# Side-chain swaps in a nanobody designed against a HigA antidote protein

The target was a HigA-family addiction module antidote protein from Bacteroidales.

Target sequence: MATYDFSNAIPYVPTHVGELINDELVASGLSVEQLSEKANIELIALNETISGKRQLSTEMALQIESVMGIPASLLLNIQIQYNSFLRRK

Starting nanobody, numbered sequentially along the chain: QVQLQESGGGLVQPGGSLRLSCAASGFTVSNYRMSWVRQAPGEGREWVSTISSVIGTTYYADSVEGRFTIARDNVKNTLYLLMDSLKSDDTAVYYCARVELIYGIPRPAYWGQGTQVTVSS

Predicted complex (target, then binder):
């Protein structure tokens, strides 16, 4: 019994944009270092964005899209939703 | 290939504590959003807690917040649920789940077999 459908049991909770970027890196077999090189993004800035220490900029979102194909608007909207949720504590 | 195995359940008195474990194989726990879900007899499944991939942000259902702690051990590749101040309402089978995000929407993709927690005097 390796899988079992609980899809209705897990509510939407806020997603940090770095979680989505990490999921795509894992799925595509790319390291953060390879994304940094391919997208021409400074590695420290990329790591800080993924780890939540830096806000994702529009420029960085477009750079990530150019390499990974994730729409920049999706990345930015997820960040906006996450920030809004945190403010409602 | 992907497998999750829960353990650590048992019979405990109200006010007691338990630590549930979820041993993972076939993937690295910290790379995925992981959740605990429970199902009481005759009831639907209830979300308990989530830990996000990478950052490890934790989220709790209102019914358990302040009493339960989700954690992971990357060396043992294991997810934990530390349960304190247990109540009879916490009686359920507890499942851990690996959650994948589809355009930011959580979808549980893999579950374990479950471990029974029974809280009674």
């Amino acid at each position: 019994m390796a899988t079992y459908d609980f899809s209705n049991a897990i509510p939407y909770v806020p997603t940090h944009v770095g979680e989505l970027i990490n999921d795509e890196l894992v799925a595509s077999g790319l390291s953060v270092e390879q994304l940094s090189e391919k997208a021409n993004i400074e590695l420290i800035a990329l790591n800080e964005t993924i780890s939540g220490k830096r806000q994702l900029s529009t420029e960085m979102a477009l750079q990530i899209e150019s390499v990974m194909g994730i729409p920049a608007s999706l990345l930015l909207n997820i960040q906006i939703q996450y920030n809004s949720f945190l403010r409602r504590k | 290939q992907v497998q999750l195995q829960e353990s650590g359940g048992g019979l405990v008195q109200p006010g007691g504590s338990l630590r549930l474990s979820c041993a993972a194989s076939g993937f690295t726990v910290s790379n995925y959003r992981m959740s605990w879900v429970r199902q009481a007899p005759g009831e639907g499944r209830e979300w308990v807690s989530t830990i996000s991939s990478v950052i490890g942000t934790t989220y709790y259902a209102d019914s358990v917040e302040g009493r339960f702690t989700i954690a992971r051990d990357n060396v043992k590749n294991t997810l934990y649920l530390l349960m304190d101040s247990l109540k009879s309402d916490d009686t359920a089978v507890y499942y851990c789940a690996r959650v994948e995000l589809i355009y930011g929407i959580p979808r549980p993709a893999y579950w374990g077999q479950g471990t029974q927690v029974t809280v009674s005097s």

All structures and binding effects here are computed predictions that have not been tested by experiment.

1. The first variant combined valine 54 to aspartate and isoleucine 55 to leucine in the binder's CDR2 loop with glycine 104 to tyrosine in CDR3. The modelled interface deteriorated, so the starting design remained the running best. Neither design could be placed reliably on the target, leaving no contacts to explain the result, and no single swap could be blamed.

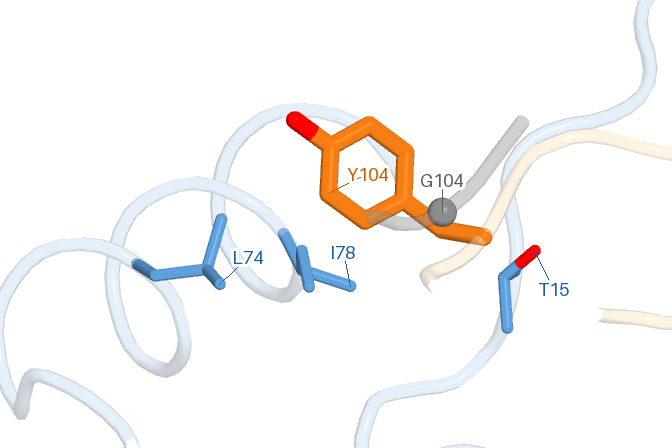
Glycine 104 to tyrosine, with the old residue in gray, the new one in orange and target Thr15, Leu74 and Ile78 in blue. Throughout, dashed lines are the polar contacts of just the one model drawn; the text follows the consensus of the predictions, so the two can differ.

2. Swapping glutamate 100 to arginine in CDR3 improved the modelled interface, and this variant became the running best. The nanobody now took up a well-defined position, with Arg100 forming salt bridges to the target's Asp23 and Glu24. These acidic neighbours on a helix probably repelled the original glutamate, whereas arginine supplied a complementary charge.

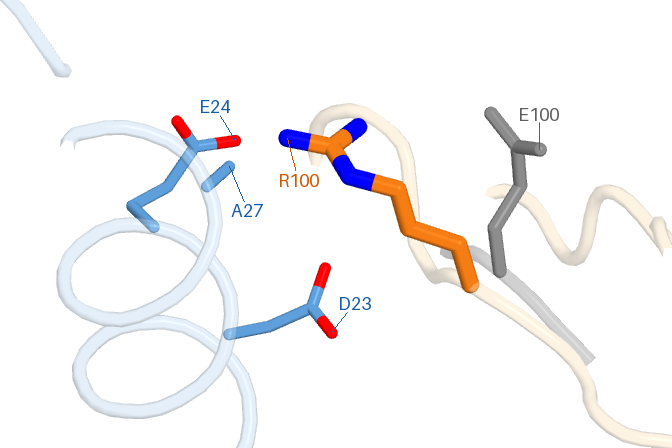
Glutamate 100 to arginine, with target Asp23, Glu24 and Ala27.

3. With serine 52 to asparagine in CDR2, the modelled interface deteriorated and the swap was dropped. Ser52 had only grazed the target's Glu19, yet replacing it left the nanobody's placement uncertain. Asparagine's longer amide side chain may have fitted poorly in the space available.

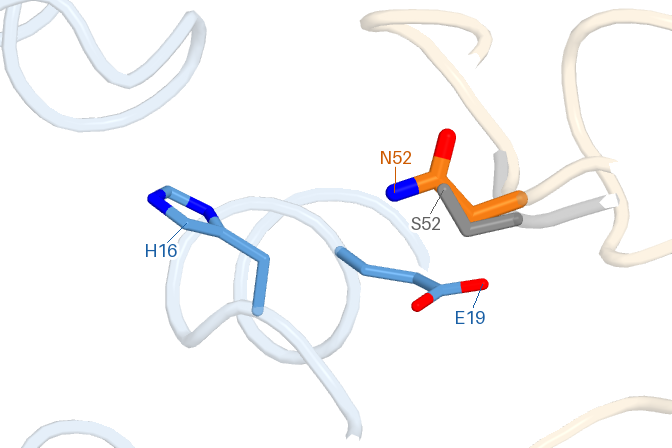
Serine 52 to asparagine, with target His16 and Glu19.

4. At the same position, serine 52 to threonine improved the modelled interface and was kept. Thr52 packed against the target's Glu19, plausibly because threonine adds a methyl group while retaining serine's hydroxyl and short reach. Elsewhere, binder Tyr59 gained contact with target Pro14, and binder Leu101 shifted from target Thr15 to Leu20 and Asp23. A hydrogen bond from binder Thr57 to target Tyr82 was lost.

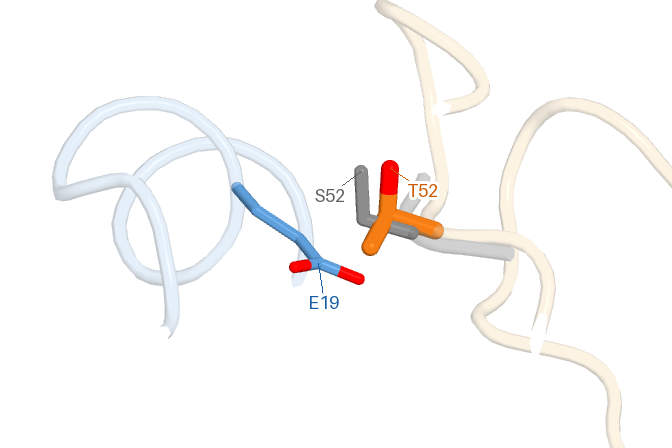
Serine 52 to threonine, beside target Glu19.

5. Changing leucine 101 to arginine in CDR3 made the modelled interface deteriorate, so leucine stayed. It had rested against the target's Glu19, Leu20 and Asp23, with a backbone hydrogen bond to Asp23. Arginine instead packed against target Thr15 and hydrogen-bonded to it. Although CDR1 gained hydrogen bonds, these apparently could not make up for the lost helix contacts, which included binder Arg100's salt bridge to target Glu24.

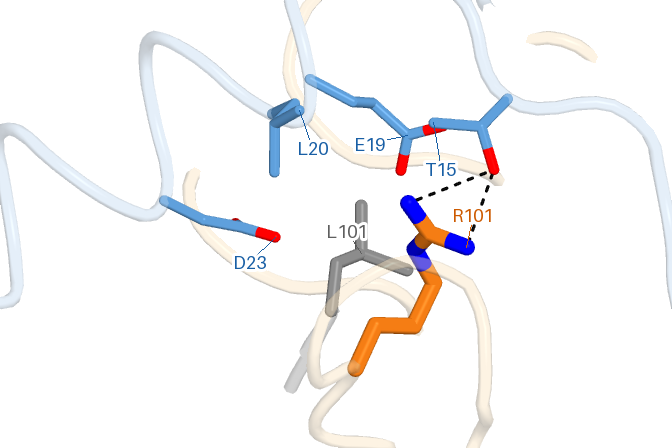
Leucine 101 to arginine, with target Thr15, Glu19, Leu20 and Asp23.

6. The next variant took alanine 109 to phenylalanine in CDR3. The modelled interface deteriorated, leaving the running best unchanged. Neither side chain touched the target consistently, but binder Leu101 lost its packing against target Asp23. The bulky ring may have acted indirectly by disturbing the loop.

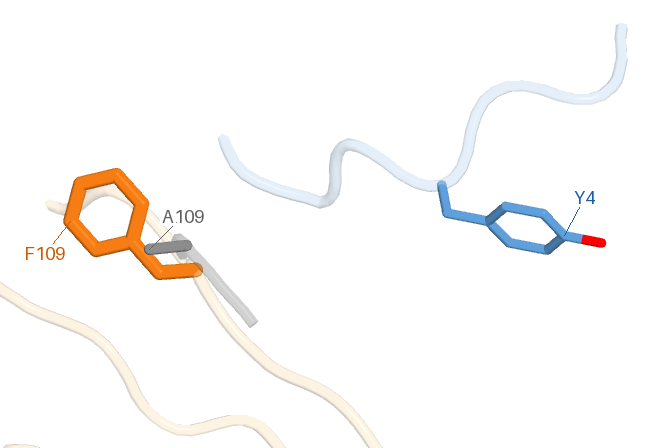
Alanine 109 to phenylalanine, with target Tyr4.

7. After the CDR3 swap of arginine 100 to alanine, the modelled interface deteriorated sharply, and arginine was retained. Alanine could not form the salt bridges to target Asp23 and Glu24, and the nanobody no longer had a dependable placement. This suggested that the earlier gain required arginine's own interactions, beyond simply removing glutamate's negative charge.

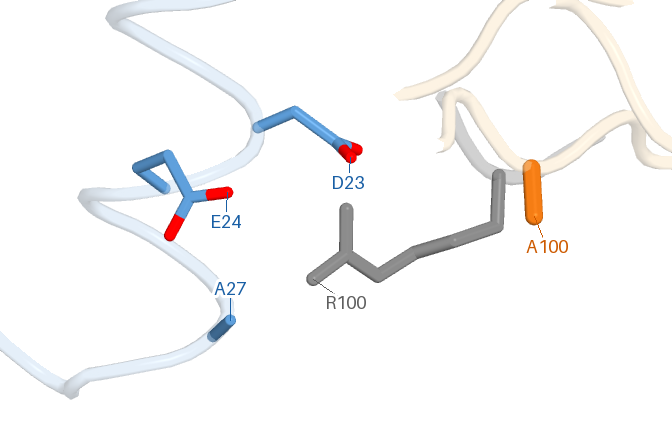
Arginine 100 to alanine, with target Asp23, Glu24 and Ala27.

8. Tyrosine 59 to phenylalanine, in CDR2, caused the modelled interface to deteriorate and was set aside. Tyrosine had lain against the target's Val13, Pro14 and Phe85, whereas phenylalanine kept only Val13. The binder's framework residue Trp47 also lost contact with Val13. Tyrosine's hydroxyl may have helped seat the ring, although it showed no hydrogen bond to the target.

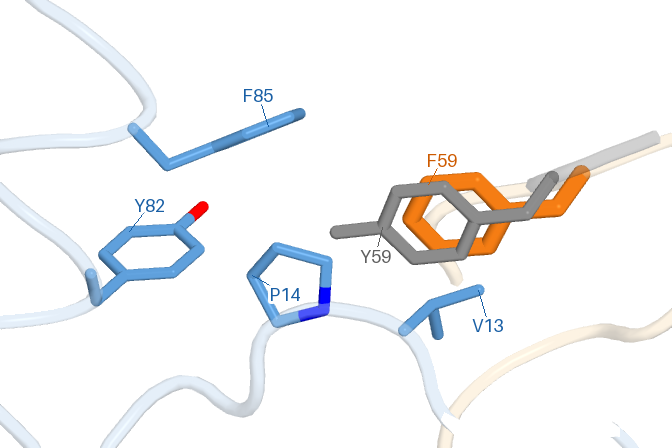
Tyrosine 59 to phenylalanine, with target Val13, Pro14, Tyr82 and Phe85.

9. Swapping valine 99 to phenylalanine in CDR3 improved the modelled interface, giving a new running best. Valine had scarcely reached the target's Ile10 and Asp23, while the larger ring packed against Ile10, probably a better fit for that hydrophobic stretch of loop. Binder Pro106 and Pro108 gave up their own contacts with Ile10, and binder Arg33 gained a hydrogen bond to the backbone of target Val13.

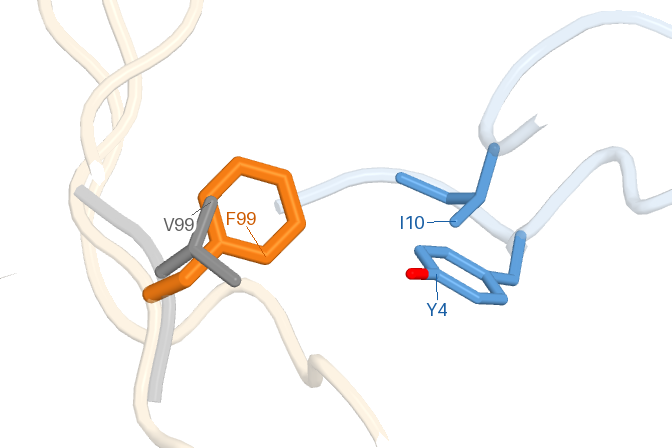
Valine 99 to phenylalanine, with target Tyr4 and Ile10.

10. Further along CDR3, tyrosine 103 to glutamine left the modelled interface essentially unchanged and was not carried forward. Tyrosine had packed against the target's Leu74, which glutamine only brushed. An aromatic ring therefore seemed dispensable here, at least with a fairly long side chain in its place.

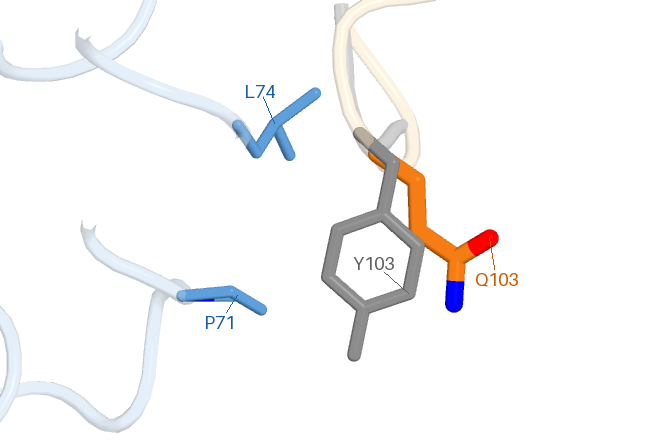
Tyrosine 103 to glutamine, with target Pro71 and Leu74.

11. With leucine 101 to lysine in CDR3, the modelled interface deteriorated markedly, and the running best stood. Leucine's packing on target Glu19, Leu20 and Asp23 and its backbone hydrogen bond gave way to a glancing contact with Asp23. Binder Tyr32, Trp47 and Tyr59 also lost contacts, though Val37 and Tyr103 gained some. Both positive replacements had fared poorly, suggesting that this spot favored hydrophobic packing despite the acids nearby.

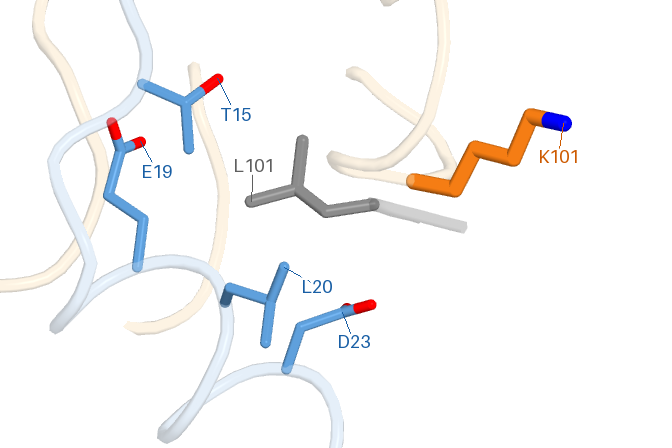
Leucine 101 to lysine, with target Thr15, Glu19, Leu20 and Asp23.

12. A variant carrying isoleucine 55 to serine in CDR2 saw the modelled interface deteriorate and was discarded. Isoleucine had packed against the target's His16 and Ser51, but serine managed only a faint touch on Ser51. The small polar side chain probably lacked the bulk to span both residues.

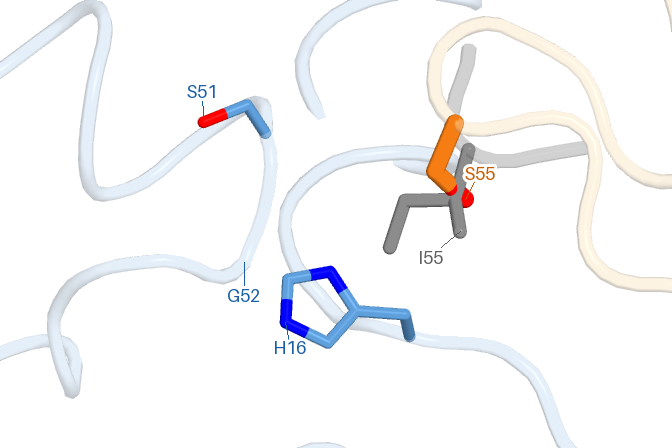
Isoleucine 55 to serine, with target His16, Ser51 and Gly52.

13. In CDR1, arginine 33 to methionine made the modelled interface deteriorate severely and was not kept. Arginine had packed on target Val13, hydrogen-bonded to Thr15 and the backbone of Val13 and Pro14, and formed a salt bridge with Glu19. With methionine, no reliable binding arrangement emerged. Its flexible, nonpolar chain apparently offered nothing to replace those interactions.

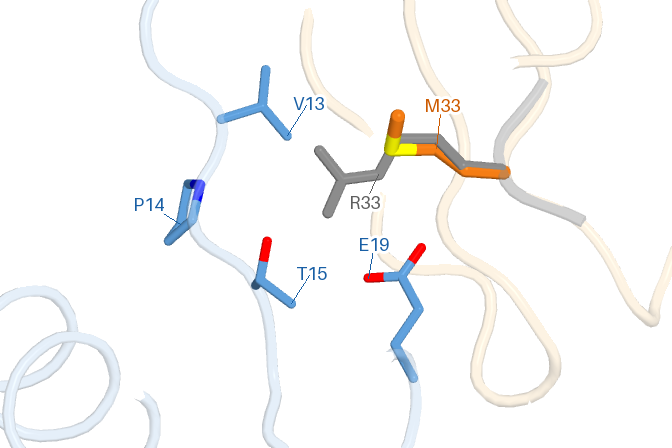
Arginine 33 to methionine, overlaid on the earlier design's pose, with target Val13, Pro14, Thr15 and Glu19.

14. The neighbouring CDR1 swap, tyrosine 32 to asparagine, led the modelled interface to deteriorate, so tyrosine remained. Its ring had covered the target's Val26, whereas asparagine made no lasting contact. A new backbone hydrogen bond from binder Asn31 to target Asn22 seemingly did not compensate for the lost hydrophobic packing.

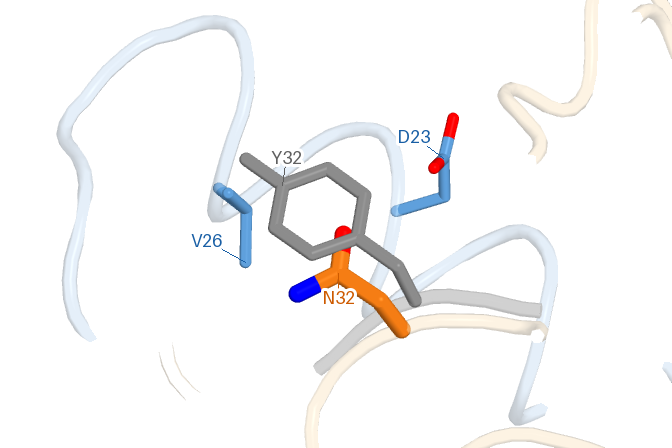
Tyrosine 32 to asparagine, with target Asp23 and Val26.

15. Serine 53 to lysine followed in CDR2. The modelled interface deteriorated greatly, and serine was kept. It had nestled against target Glu19, hydrogen-bonding through both backbone and side chain, while the lysine variant could not be positioned with confidence. Lysine was probably too long for this close approach, however suitable its charge looked.

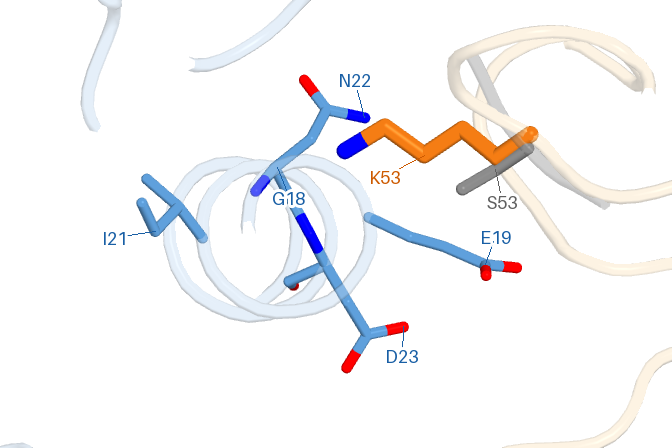
Serine 53 to lysine, overlaid on the earlier design's pose, with target Gly18, Glu19, Asn22 and Asp23.

16. On swapping tyrosine 103 to valine in CDR3, the modelled interface deteriorated steeply, and the running best held. Contact with target Leu74 disappeared. Binder Arg100 also lost its packing on target Asp23 and its salt bridge to Glu24, and binder Leu101 lost its backbone hydrogen bond to Asp23. Since glutamine had been tolerated, valine's short, branched shape may have distorted the loop.

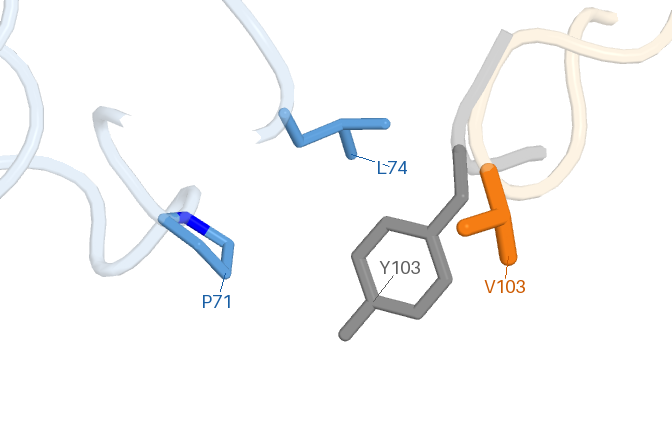
Tyrosine 103 to valine, with target Pro71 and Leu74.

17. This variant combined arginine 33 to tyrosine in CDR1, isoleucine 55 to leucine in CDR2 and alanine 109 to aspartate in CDR3. The modelled interface improved, and all three were kept. Tyr33 traded arginine's polar network for packing on target Glu19. Leu55 preserved the contacts with target His16 and Ser51 and added a backbone hydrogen bond to Glu19, while Asp109, like alanine, made no stable contact. Binder Val37 and Thr50 gained packing on target Ala9 and Pro11 respectively, and binder Thr52 switched from packing on Glu19 to hydrogen-bonding with it. Binder Ser53 lost its packing on Glu19, as did Phe99 on target Ile10. Because the swaps came together, none could be credited alone.

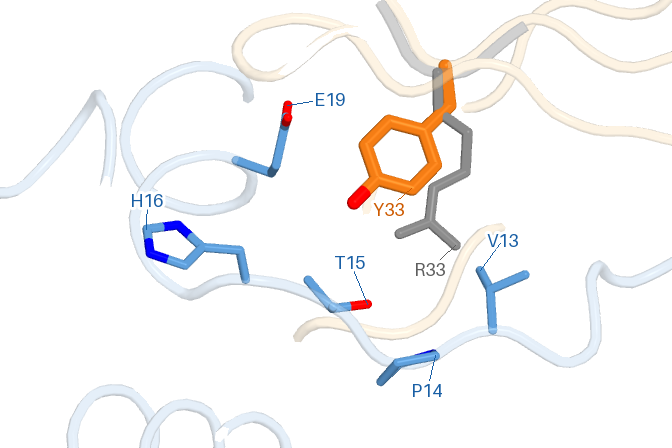
Arginine 33 to tyrosine, with target Val13, Pro14, Thr15, His16 and Glu19.

Variant 17 was the best design overall, with a confidently modelled interface that had improved greatly over the start. It carried arginine 33 to tyrosine, serine 52 to threonine, isoleucine 55 to leucine, valine 99 to phenylalanine, glutamate 100 to arginine and alanine 109 to aspartate.

Final sequence: QVQLQESGGGLVQPGGSLRLSCAASGFTVSNYYMSWVRQAPGEGREWVSTITSVLGTTYYADSVEGRFTIARDNVKNTLYLLMDSLKSDDTAVYYCARFRLIYGIPRPDYWGQGTQVTVSS

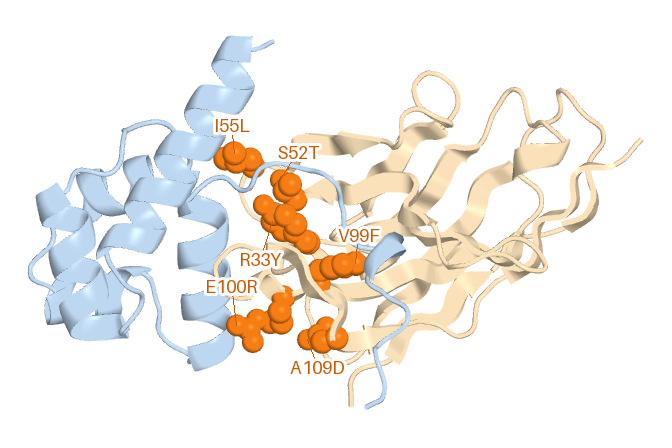
The whole final complex, with the target in pale blue, the binder in pale orange and side chains that differ from the start as orange spheres.

For this target, the predictions favor a binder that grips the helix around Glu19 and Asp23 with both charge and shape. In CDR3, that means arginine at 100 to pair with target Asp23 and Glu24, and hydrophobic leucine at 101 to lie along the helix. Around target Glu19, they favor compact hydroxyl side chains, threonine at binder position 52 and serine at 53, with a larger aliphatic residue at 55 reaching target His16 and Ser51.

Aromatic residues supply much of the remaining predicted packing: binder Tyr32 on target Val26, Tyr59 on target Val13 and Pro14, Phe99 on target Pro11, Tyr103 on target Leu74, and framework Trp47 along the target's Ala9 to Val13 stretch. Binder position 33 accommodates arginine or, alongside the swaps that accompanied it, tyrosine.

In the binder, the predictions argue against glutamate or alanine at 100, positive charge at 101, longer side chains at 52 and 53, and smaller polar ones at 32 and 55. They also disfavor methionine at 33, valine at 103, phenylalanine at 109 and removing the hydroxyl at 59. Even on this acidic surface, added positive charge is expected to help only where the side chain has room and can reach a partner.